# Reading an antibody interface on a T9SS sorting domain protein

The target is a T9SS type A sorting domain-containing protein from the Bacteroidota/Chlorobiota group of bacteria. The sequence used may be a single domain of it.

Target sequence: MHSPTSAKREAPWTAPEVAEVVVAPNPTNGKTIIRCTAVAVPEAVVDIVDLQGNIVATQRGVTTADKTLEVEFNASDVAAGTYHYRVSADRKQLATGSFTVIK

The binder is an antibody Fv, with a heavy chain (HC) and a light chain (LC).

Starting design: VH: EVKLVESGGGLVQPGGSLTLSCATSGFTFKKYLTYWVRQTPEKRLEWVAYIARNGNETYYSDAVKGRFTISRDNAKNTLFLQMSRLKSEDTAVYYCARYQSGALAYWGQGTSVTVSS VL: DVVMTQTPLSLPVSLGDQASISCRSSQSLLDLLGINSLHWYLQKPGQSPKLLIYKVSNRASGVPDRFSGSGSGTDFTLKISRVEAEDLGVYFCSQILMPPYVTFGGGTKLEIK

Modelled complex:
Amino acid sequence: MHSPTSAKREAPWTAPEVAEVVVAPNPTNGKTIIRCTAVAVPEAVVDIVDLQGNIVATQRGVTTADKTLEVEFNASDVAAGTYHYRVSADRKQLATGSFTVIK
Amino acid sequence: EVKLVESGGGLVQPGGSLTLSCATSGFTFKKYLTYWVRQTPEKRLEWVAYIARNGNETYYSDAVKGRFTISRDNAKNTLFLQMSRLKSEDTAVYYCARYQSGALAYWGQGTSVTVSS
Amino acid sequence: DVVMTQTPLSLPVSLGDQASISCRSSQSLLDLLGINSLHWYLQKPGQSPKLLIYKVSNRASGVPDRFSGSGSGTDFTLKISRVEAEDLGVYFCSQILMPPYVTFGGGTKLEIK
């Protein structure tokens, strides 16, 4: 299915999007993949947030035909601990969760 | 001491272009995402642009999308705003600001842009 | 868009008075970490805004304890227990629930009556 265009002024965002997200490896000591399925938007942004609220990484991902979106996060430049991901598109949060960085 | 110092403002005609700079010091600039925020003559505060700490993602308010470009030079600790096709509605004091712990924690003193014929 | 509504627009006071400023958001400001993303700024005459209170109730460095913030969800309050001359200026509330999107209240001018 080809997504409809948004060429006209749209009605308010009306339905929550629920995406299943897997972070692997988790825990990670280096690179990890944040993989989202059942993604209903053509692209999304994944922010990685520490417990103080700082954004330590931002990655844009494009949704494939099977409704999957993947982004890579490289944990080598951040401290060990708990981090949160936030998947968002068009001013809406699609998913959140946490993962662990080890050294 | 954390410092952010904007420059490059001035008087410009509608349709004109201007580039603002924000020189930073007193902190490790490349570790922080940053914003441009403007204050209108009516004193309303509006975000303008956002850039991720490594520059890989940029975002713009709807009012400026397609006309303004945010960029950064992490080696020179400098943030930029290239403004084109300026309109009277762009008249404002422009601030650069450092995002930290969920808030815009540090602001420069601002540089004034006036778009007038 | 998250709309931030401040009241009052102008707050005339005598020095030593208590002052109270309200900020209401059009939607909950509770973020993914369980923290309300509501911040307060003071802009003194001729100056840029300065962070006063972040995350509802945390005072920024150097902010005296006569400033306090409270609230949750959509309703937030800034209180000044004893107004001093250095407190005069315009107060803005602000939200950054989901970067990059930031909105500010319209401001409250604290002035001598």
């Amino acid at each position: 299915m080809h997504s409809p265009t948004s060429a006209k002024r749209e009605a308010p965002w009306t339905a929550p999007e629920v995406a299943e997200v897997v972070v692997a490896p988790n825990p990670t000591n280096g690179k990890t993949i944040i993989r989202c399925t059942a993604v209903a938007v053509p692209e999304a942004v994944v922010d990685i947030v520490d417990l103080q609220g700082n954004i330590v990484a931002t990655q844009r991902g494009v949704t494939t035909a099977d409704k999957t979106l993947e982004v890579e996060f490289n944990a080598s430049d951040v401290a060990a601990g708990t981090y949160h991901y936030r998947v968002s598109a068009d001013r809406k949060q699609l998913a959140t969760g946490s993962f662990t960085v080890i050294k | 001491e954390v410092k952010l110092v904007e420059s490059g403002g001035g008087l410009v005609q509608p349709g004109g272009s201007l580039t603002l700079s924000c020189a930073t010091s007193g902190f490790t600039f490349k570790k922080y995402l940053t914003y441009w925020v403007r204050q209108t003559p009516e004193k309303r505060l509006e975000w303008v642009a956002y850039i991720a700490r490594n520059g890989n993602e940029t975002y713009y308010s709807d009012a400026v999308k397609g006309r303004f470009t945010i960029s950064r030079d992490n080696a020179k600790n400098t943030l930029f705003l290239q403004m084109s096709r300026l309109k009277s509605e762009d008249t404002a004091v422009y601030y650069c600001a450092r995002y930290q712990s969920g808030a815009l924690a540090y602001w420069g003193q601002g540089t004034s842009v006036t778009v007038s014929s | 868009d998250v709309v931030m509504t401040q009241t009052p627009l102008s707050l005339p006071v005598s020095l030593g008075d208590q002052a109270s400023i309200s900020c209401r958001s059009s939607q909950s400001l509770l973020d993914l970490l369980g923290i309300n993303s509501l911040h307060w700024y003071l802009q003194k005459p001729g100056q840029s805004p300065k962070l006063l209170i972040y995350k509802v109730s945390n005072r920024a460095s150097g902010v005296p304890d006569r400033f306090s913030g409270s609230g949750s969800g959509t309703d937030f309050t800034l209180k000044i227990s004893r107004v001093e001359a250095e407190d005069l200026g315009v107060y803005f509330c602000s939200q950054i629930l989901m970067p990059p999107y930031v909105t500010f209240g319209g401001g409250t001018k604290l002035e001598i009556k």

The site on the target includes a loop from Asp50 to Ile55, strand residues on either side of it such as Val49, Val56, Thr58 and Arg60, and a stretch from His84 to Thr96 with Arg91 in its turn. Every structure and every effect on binding described here comes from computation, not from experiment.

Numbering is sequential along each chain rather than by an antibody scheme. Binder residues carry HC or LC, and all other numbered residues belong to the target. Each variant is compared with the parent, the best design up to that point.

## 1. What happens with HC Tyr50 to Lys, LC Leu32 to Gln and LC Tyr101 to Leu?

Predicted affinity falls sharply, and the variant cannot be placed reliably on the target. In the parent, LC Leu32 rests against Arg86 and Thr96, LC Tyr101 lies against Arg91, and HC Tyr50 only grazes Ile55 and Thr58. Losing nonpolar and aromatic surface may be costly, but no single substitution can be blamed.

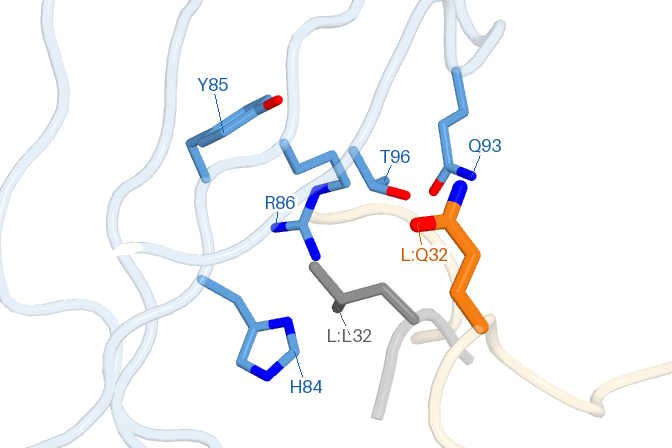
LC Leu32 to Gln, laid onto the parent's pose near Arg86 and Thr96, with the old side chain gray, the new one orange and target residues blue. The close-ups each come from a single predicted structure, whose polar contacts are dashed; a bond that most other predictions lack is treated as absent in the text.

## 2. How does LC Leu33 to Phe fare?

This variant is predicted to bind more weakly. The leucine in CDR-L1 touches Leu51 and His84, while the ring keeps His84 and turns to Arg86 and Thr96. LC Met98 loses Arg86, and the salt bridge from HC Asp62 to Arg91 disappears. The larger side chain seems to displace its neighbors, despite new contacts elsewhere.

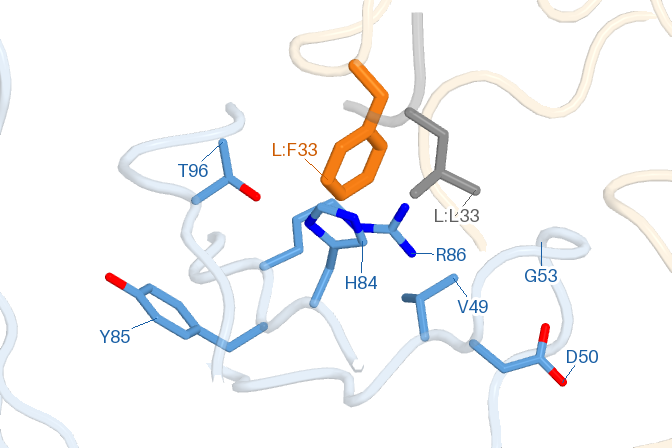
LC Leu33 to Phe, with His84, Arg86 and Thr96.

## 3. What does HC Arg53 to Trp do?

The modelled interaction gets much weaker, with no dependable pose. The arginine in CDR-H2 lies along Val56 and hydrogen-bonds to its backbone. A rigid indole probably cannot copy that combination of a flexible stem and a hydrogen-bonding tip.

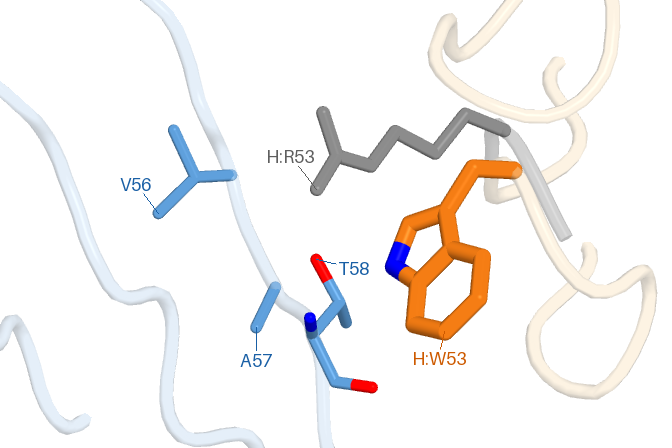
HC Arg53 to Trp, beside Val56, Ala57 and Thr58.

## 4. What follows from LC Leu33 to Pro?

The substitution is computed to be highly unfavorable. Proline gives up Leu51 and His84 and finds no lasting contact in their place. It also restricts the backbone, so it may reshape CDR-L1. A new salt bridge from LC Asp31 to Arg86 does not make up the loss.

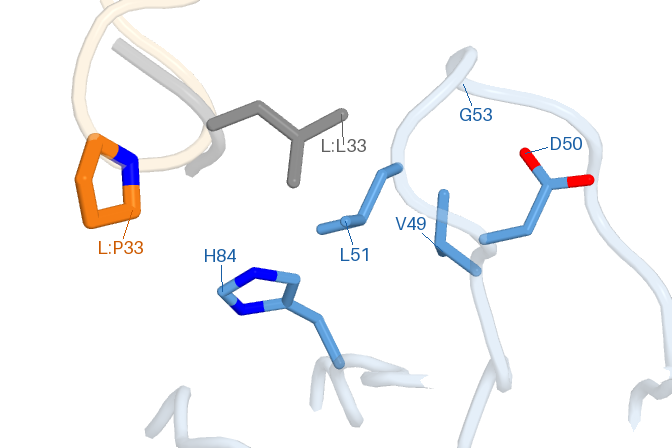
LC Leu33 to Pro, near Leu51 and His84.

## 5. And LC Leu33 to Asp?

Predicted affinity falls steeply. Aspartate leaves Leu51 and His84 and merely brushes Thr96, while HC Asp62 loses its salt bridge to Arg91. Hydrogen bonds form elsewhere, but a short, charged side chain appears poorly suited to a spot where leucine offers nonpolar packing.

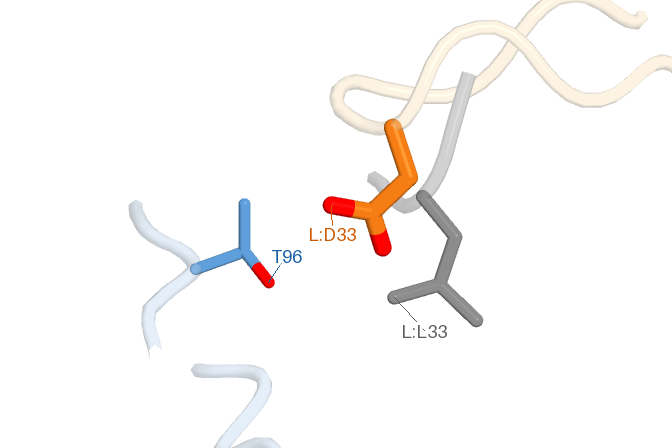
LC Leu33 to Asp near Thr96, with the parent laid onto the new pose.

## 6. What comes of HC Tyr50 to Ser, HC Asn56 to Pro and LC Leu33 to Val?

Predicted binding is about unchanged, and the parent stays. LC Val33 still meets His84, though not Leu51. HC Ser50 and HC Pro56 make no steady contact, so the asparagine's hydrogen bond to the Thr58 backbone is gone, while HC Ser101 gains one to Asn54. Valine may suffice because it remains aliphatic, although gains and losses could be cancelling.

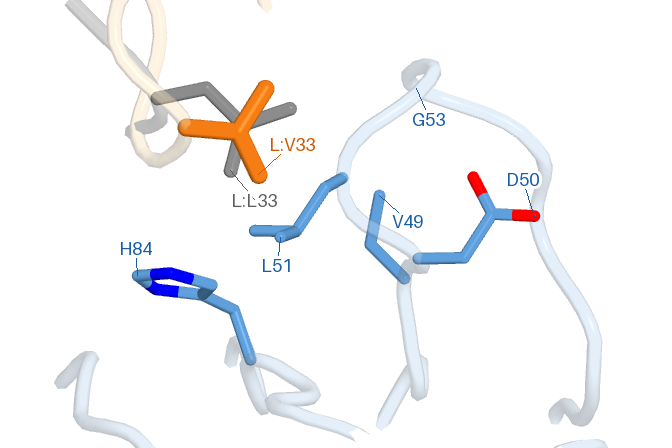
LC Leu33 to Val, near Leu51 and His84.

## 7. What is the effect of HC Gly102 to Gln?

The modelled interaction gets stronger, and this variant becomes the parent. Glycine in CDR-H3 hardly reaches the target's Gly53, whereas glutamine packs against it. With no side chain of its own, Gly53 leaves its backbone accessible, and covering it probably explains the gain. The improvement comes even though HC Glu57 loses a hydrogen bond to the Arg60 backbone and HC Tyr59 loses its packing on Val45.

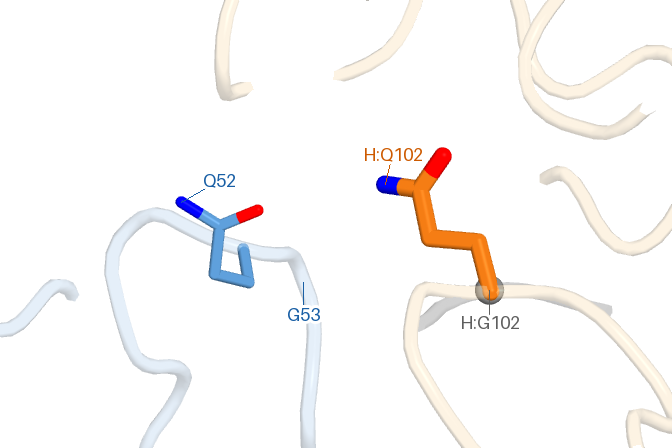
HC Gly102 to Gln, beside Gln52 and Gly53.

## 8. What does LC Tyr101 to Phe change?

The predicted effect is neutral, so tyrosine stays. Both rings lie against Arg91 from CDR-L3. Aromatic faces pair well with arginine, and the hydroxyl seems to add little.

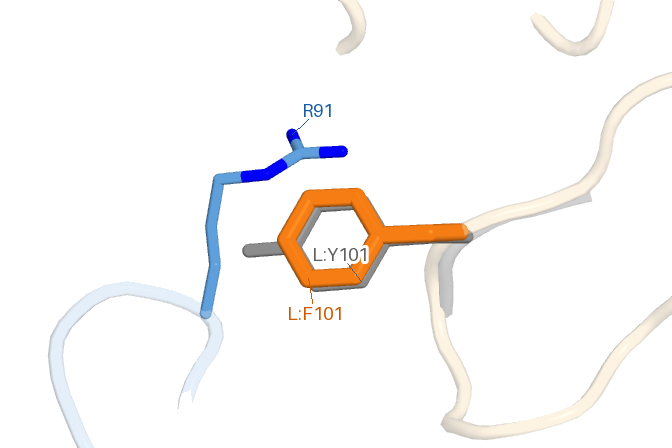
LC Tyr101 to Phe, beside Arg91.

## 9. How does LC Pro99 to Ile turn out?

The variant is predicted to bind far more weakly, and its placement becomes uncertain. The proline sits against Ile55. Since isoleucine is also nonpolar, the likely problem is shape: proline may hold CDR-L3 in a conformation that a branched side chain does not support.

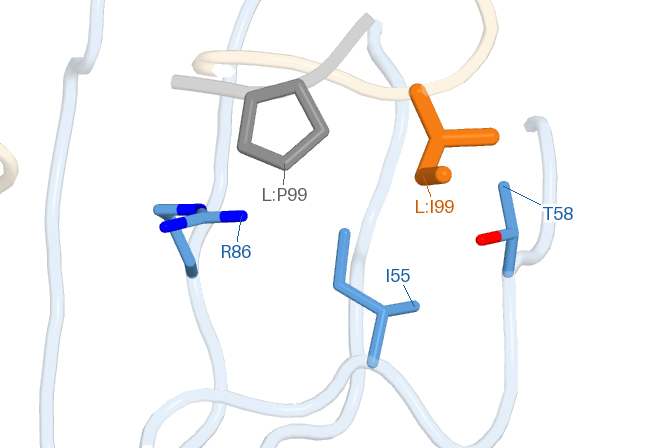
LC Pro99 to Ile, near Ile55, Thr58 and Arg86.

## 10. What results from HC Ala52 to Thr?

Predicted affinity rises, and the threonine is carried forward in the new parent. Alanine in CDR-H2 only skims Thr58, while threonine makes full contact with it. Nothing else changes in the contacts, which suggests that the slightly larger side chain fills a small gap.

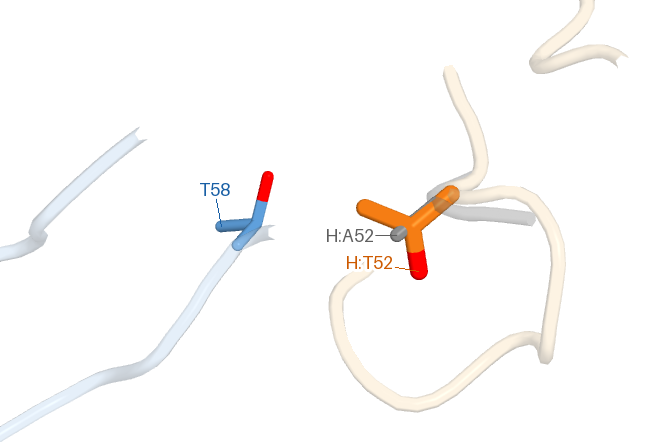
HC Ala52 to Thr, beside Thr58.

## 11. What about LC Leu33 to Lys?

The modelled interaction weakens greatly. Lysine keeps His84 but not Leu51. HC Tyr99 and HC Gln102 both lose their hold on Gly53, and the HC Asp62 salt bridge to Arg91 breaks. As with aspartate, a charge here seems to shift the wider interface, so touching His84 is not enough.

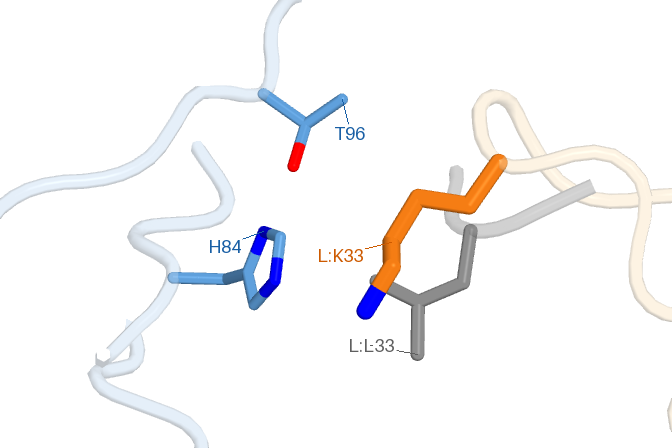
LC Leu33 to Lys near His84 and Thr96, with the parent laid onto the new pose.

## 12. What happens with HC Gln102 to Met?

Predicted affinity holds level, and glutamine is retained. Methionine covers Gly53 as glutamine does. The two are similar in length but differ in polarity, so reach probably matters more here than the amide group.

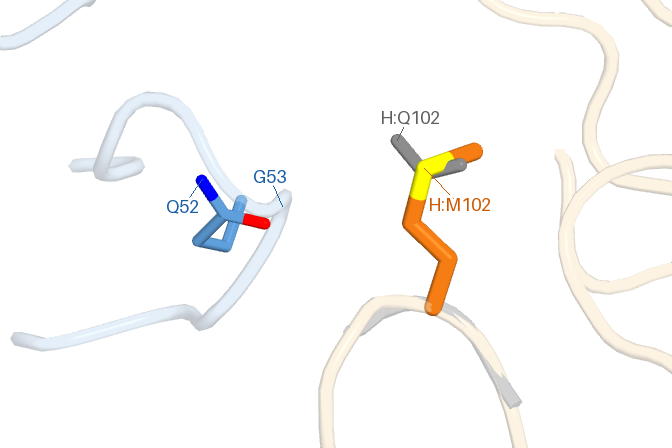
HC Gln102 to Met, beside Gln52 and Gly53.

## 13. How do LC Leu32 to Glu, LC Met98 to Gln and LC Tyr101 to Glu fare together?

The combination is computed to be strongly unfavorable. LC Glu32 forms a salt bridge with Arg86 and keeps Thr96, but loses His84. LC Met98 spreads across Arg86, Ser88, Arg91, Lys92 and Gln93, whereas glutamine retains only Arg86. LC Glu101 loses touch with Arg91.

Acidic residues might look like natural partners for this basic patch. However, arginine and lysine also have long nonpolar stems, and packing on these seems worth more than the added salt bridge. Each substitution's share of the loss is unknown.

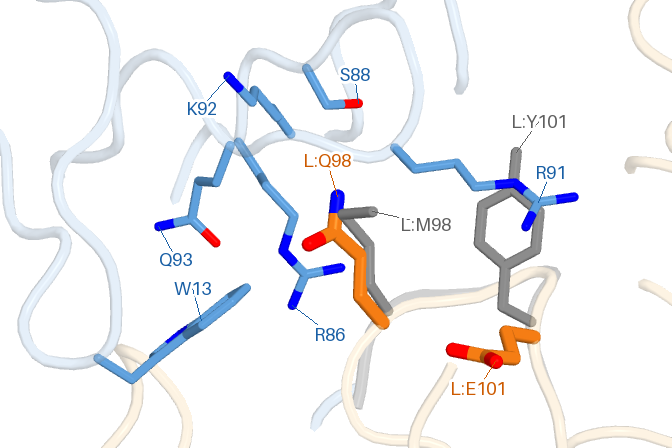
LC Met98 to Gln and LC Tyr101 to Glu, near Arg86, Arg91, Lys92 and Gln93.

## 14. What follows from HC Tyr99 to Arg, LC Leu32 to Trp and LC Tyr101 to Leu?

Predicted affinity falls. HC Arg99 preserves the hydrogen bond to the Gly53 backbone and packs against Ile55. LC Trp32 adds Val49 and Tyr85 to leucine's contacts with His84, Arg86 and Thr96. Meanwhile, LC Leu101 fails to hold Arg91, and the HC Asp62 salt bridge to that residue is lost. Uncovering Arg91 may outweigh the new packing, but the substitutions cannot be judged separately.

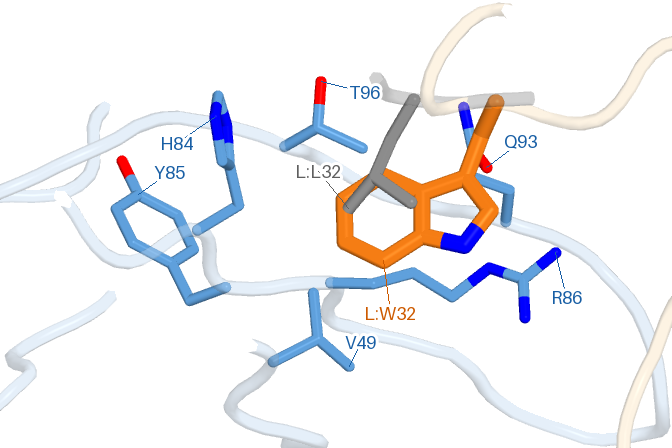
LC Leu32 to Trp, with Val49, His84, Tyr85, Arg86 and Thr96.

## 15. What is the effect of HC Arg53 to Tyr?

This variant is predicted to bind more weakly than the parent. Tyrosine settles on Ala57, giving up both the packing and the backbone hydrogen bond at Val56. HC Asn56 also loses its bond to the Thr58 backbone. Together with the tryptophan result, this suggests that arginine fits along this strand better than a ring does.

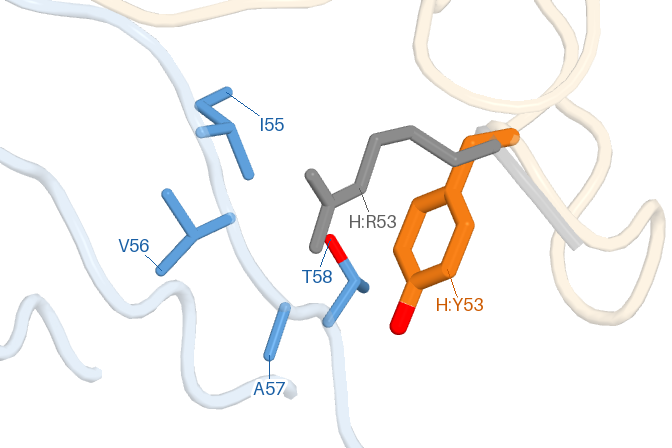
HC Arg53 to Tyr, near Val56, Ala57 and Thr58.

## 16. What does HC Tyr59 to Gly do?

The modelled interaction stays much the same, and the parent is kept. By now this CDR-H2 tyrosine makes only glancing contact with Val45, Thr58 and Arg60, and glycine makes nothing lasting. A large side chain can sit near the target yet apparently contribute little.

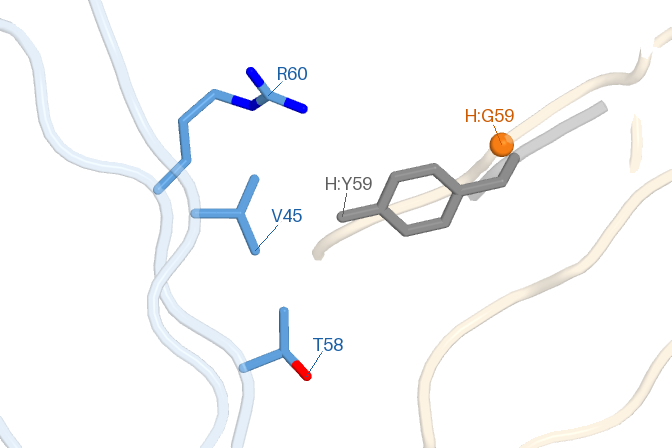
HC Tyr59 to Gly, near Val45, Thr58 and Arg60.

## 17. What comes of HC Tyr32 to Phe, HC Leu33 to Val and LC Leu32 to Phe?

The variant is predicted to bind more tightly, and all three substitutions pass into the new parent. In CDR-H1, HC position 32 has no steady target contact before or after, and HC Val33 meets Ile55 as leucine does. LC Phe32 keeps His84, Arg86 and Thr96 and extends to Val49. LC Leu33 loses Leu51 and LC Met98 loses Lys92.

Broader nonpolar coverage by the LC ring is a plausible explanation. It is not tested alone, however, and the tryptophan variant also reaches Val49 without a net gain.

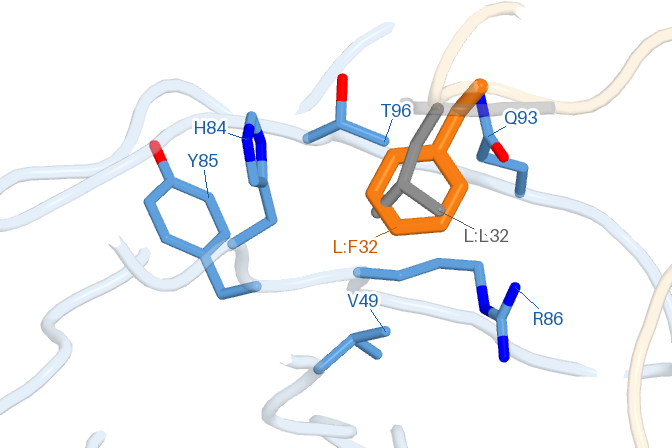
LC Leu32 to Phe, with Val49, His84, Arg86 and Thr96.

## 18. How does LC Leu33 to Tyr turn out?

The substitution is computed to be unfavorable. Tyrosine touches His84 just as leucine does, but neighboring LC Phe32 loses Val49, and HC Tyr99 and HC Gln102 lose Gly53. Like phenylalanine at this position, the ring seems too bulky to leave the surrounding contacts intact.

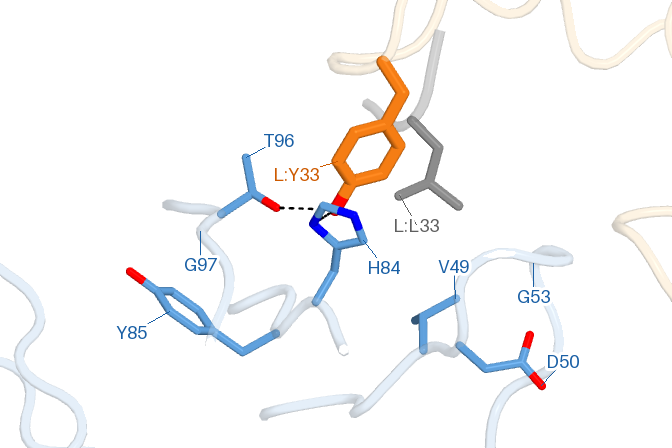
LC Leu33 to Tyr, near Val49, Gly53 and His84.

## What this target wants from a binder

The best design overall is variant 17, which has a confidently modelled interface and is predicted to bind far more tightly than the start. It carries HC Tyr32 to Phe, HC Leu33 to Val, HC Ala52 to Thr, HC Gly102 to Gln and LC Leu32 to Phe.

Final design: VH: EVKLVESGGGLVQPGGSLTLSCATSGFTFKKFVTYWVRQTPEKRLEWVAYITRNGNETYYSDAVKGRFTISRDNAKNTLFLQMSRLKSEDTAVYYCARYQSQALAYWGQGTSVTVSS VL: DVVMTQTPLSLPVSLGDQASISCRSSQSLLDFLGINSLHWYLQKPGQSPKLLIYKVSNRASGVPDRFSGSGSGTDFTLKISRVEAEDLGVYFCSQILMPPYVTFGGGTKLEIK

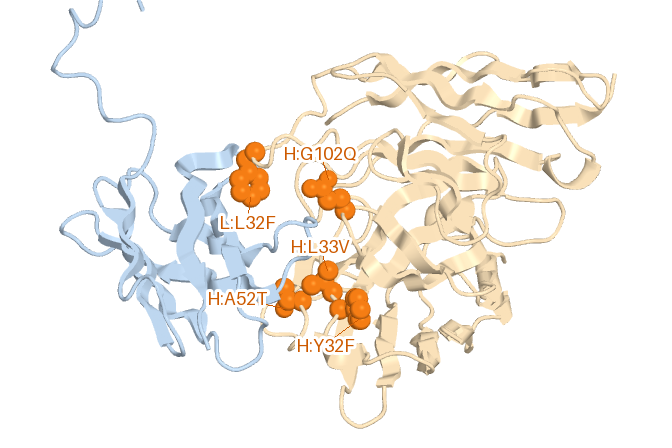
The whole final complex, with the target pale blue, the binder pale orange and the side chains that differ from the start as orange spheres.

Along the target's loop and adjoining strand, the predictions favor close packing combined with hydrogen bonds to the backbone. HC Val33, HC Tyr99 and LC Pro99 surround Ile55, and HC Arg53 holds Val56. The individually supported gains come from filling gaps, with threonine at HC 52 against Thr58 and glutamine at HC 102 against Gly53, where methionine does about as well. Salt bridges from HC Glu57 to Arg60 and LC Asp1 to Arg91 persist but are untested.

Across His84, Arg86, Arg91 and Thr96, the predictions favor nonpolar and aromatic side chains. That means leucine or perhaps valine at LC 33 and tyrosine or phenylalanine at LC 101. With evidence only from combined substitutions, it also means phenylalanine at LC 32 and methionine at LC 98.

The predictions argue against charges, rings or proline at LC 33, aromatic replacements for HC Arg53, and isoleucine in place of LC Pro99. They also discourage trading the packing on the target's arginines for acidic or polar groups. A new contact is most promising when the contacts around it survive.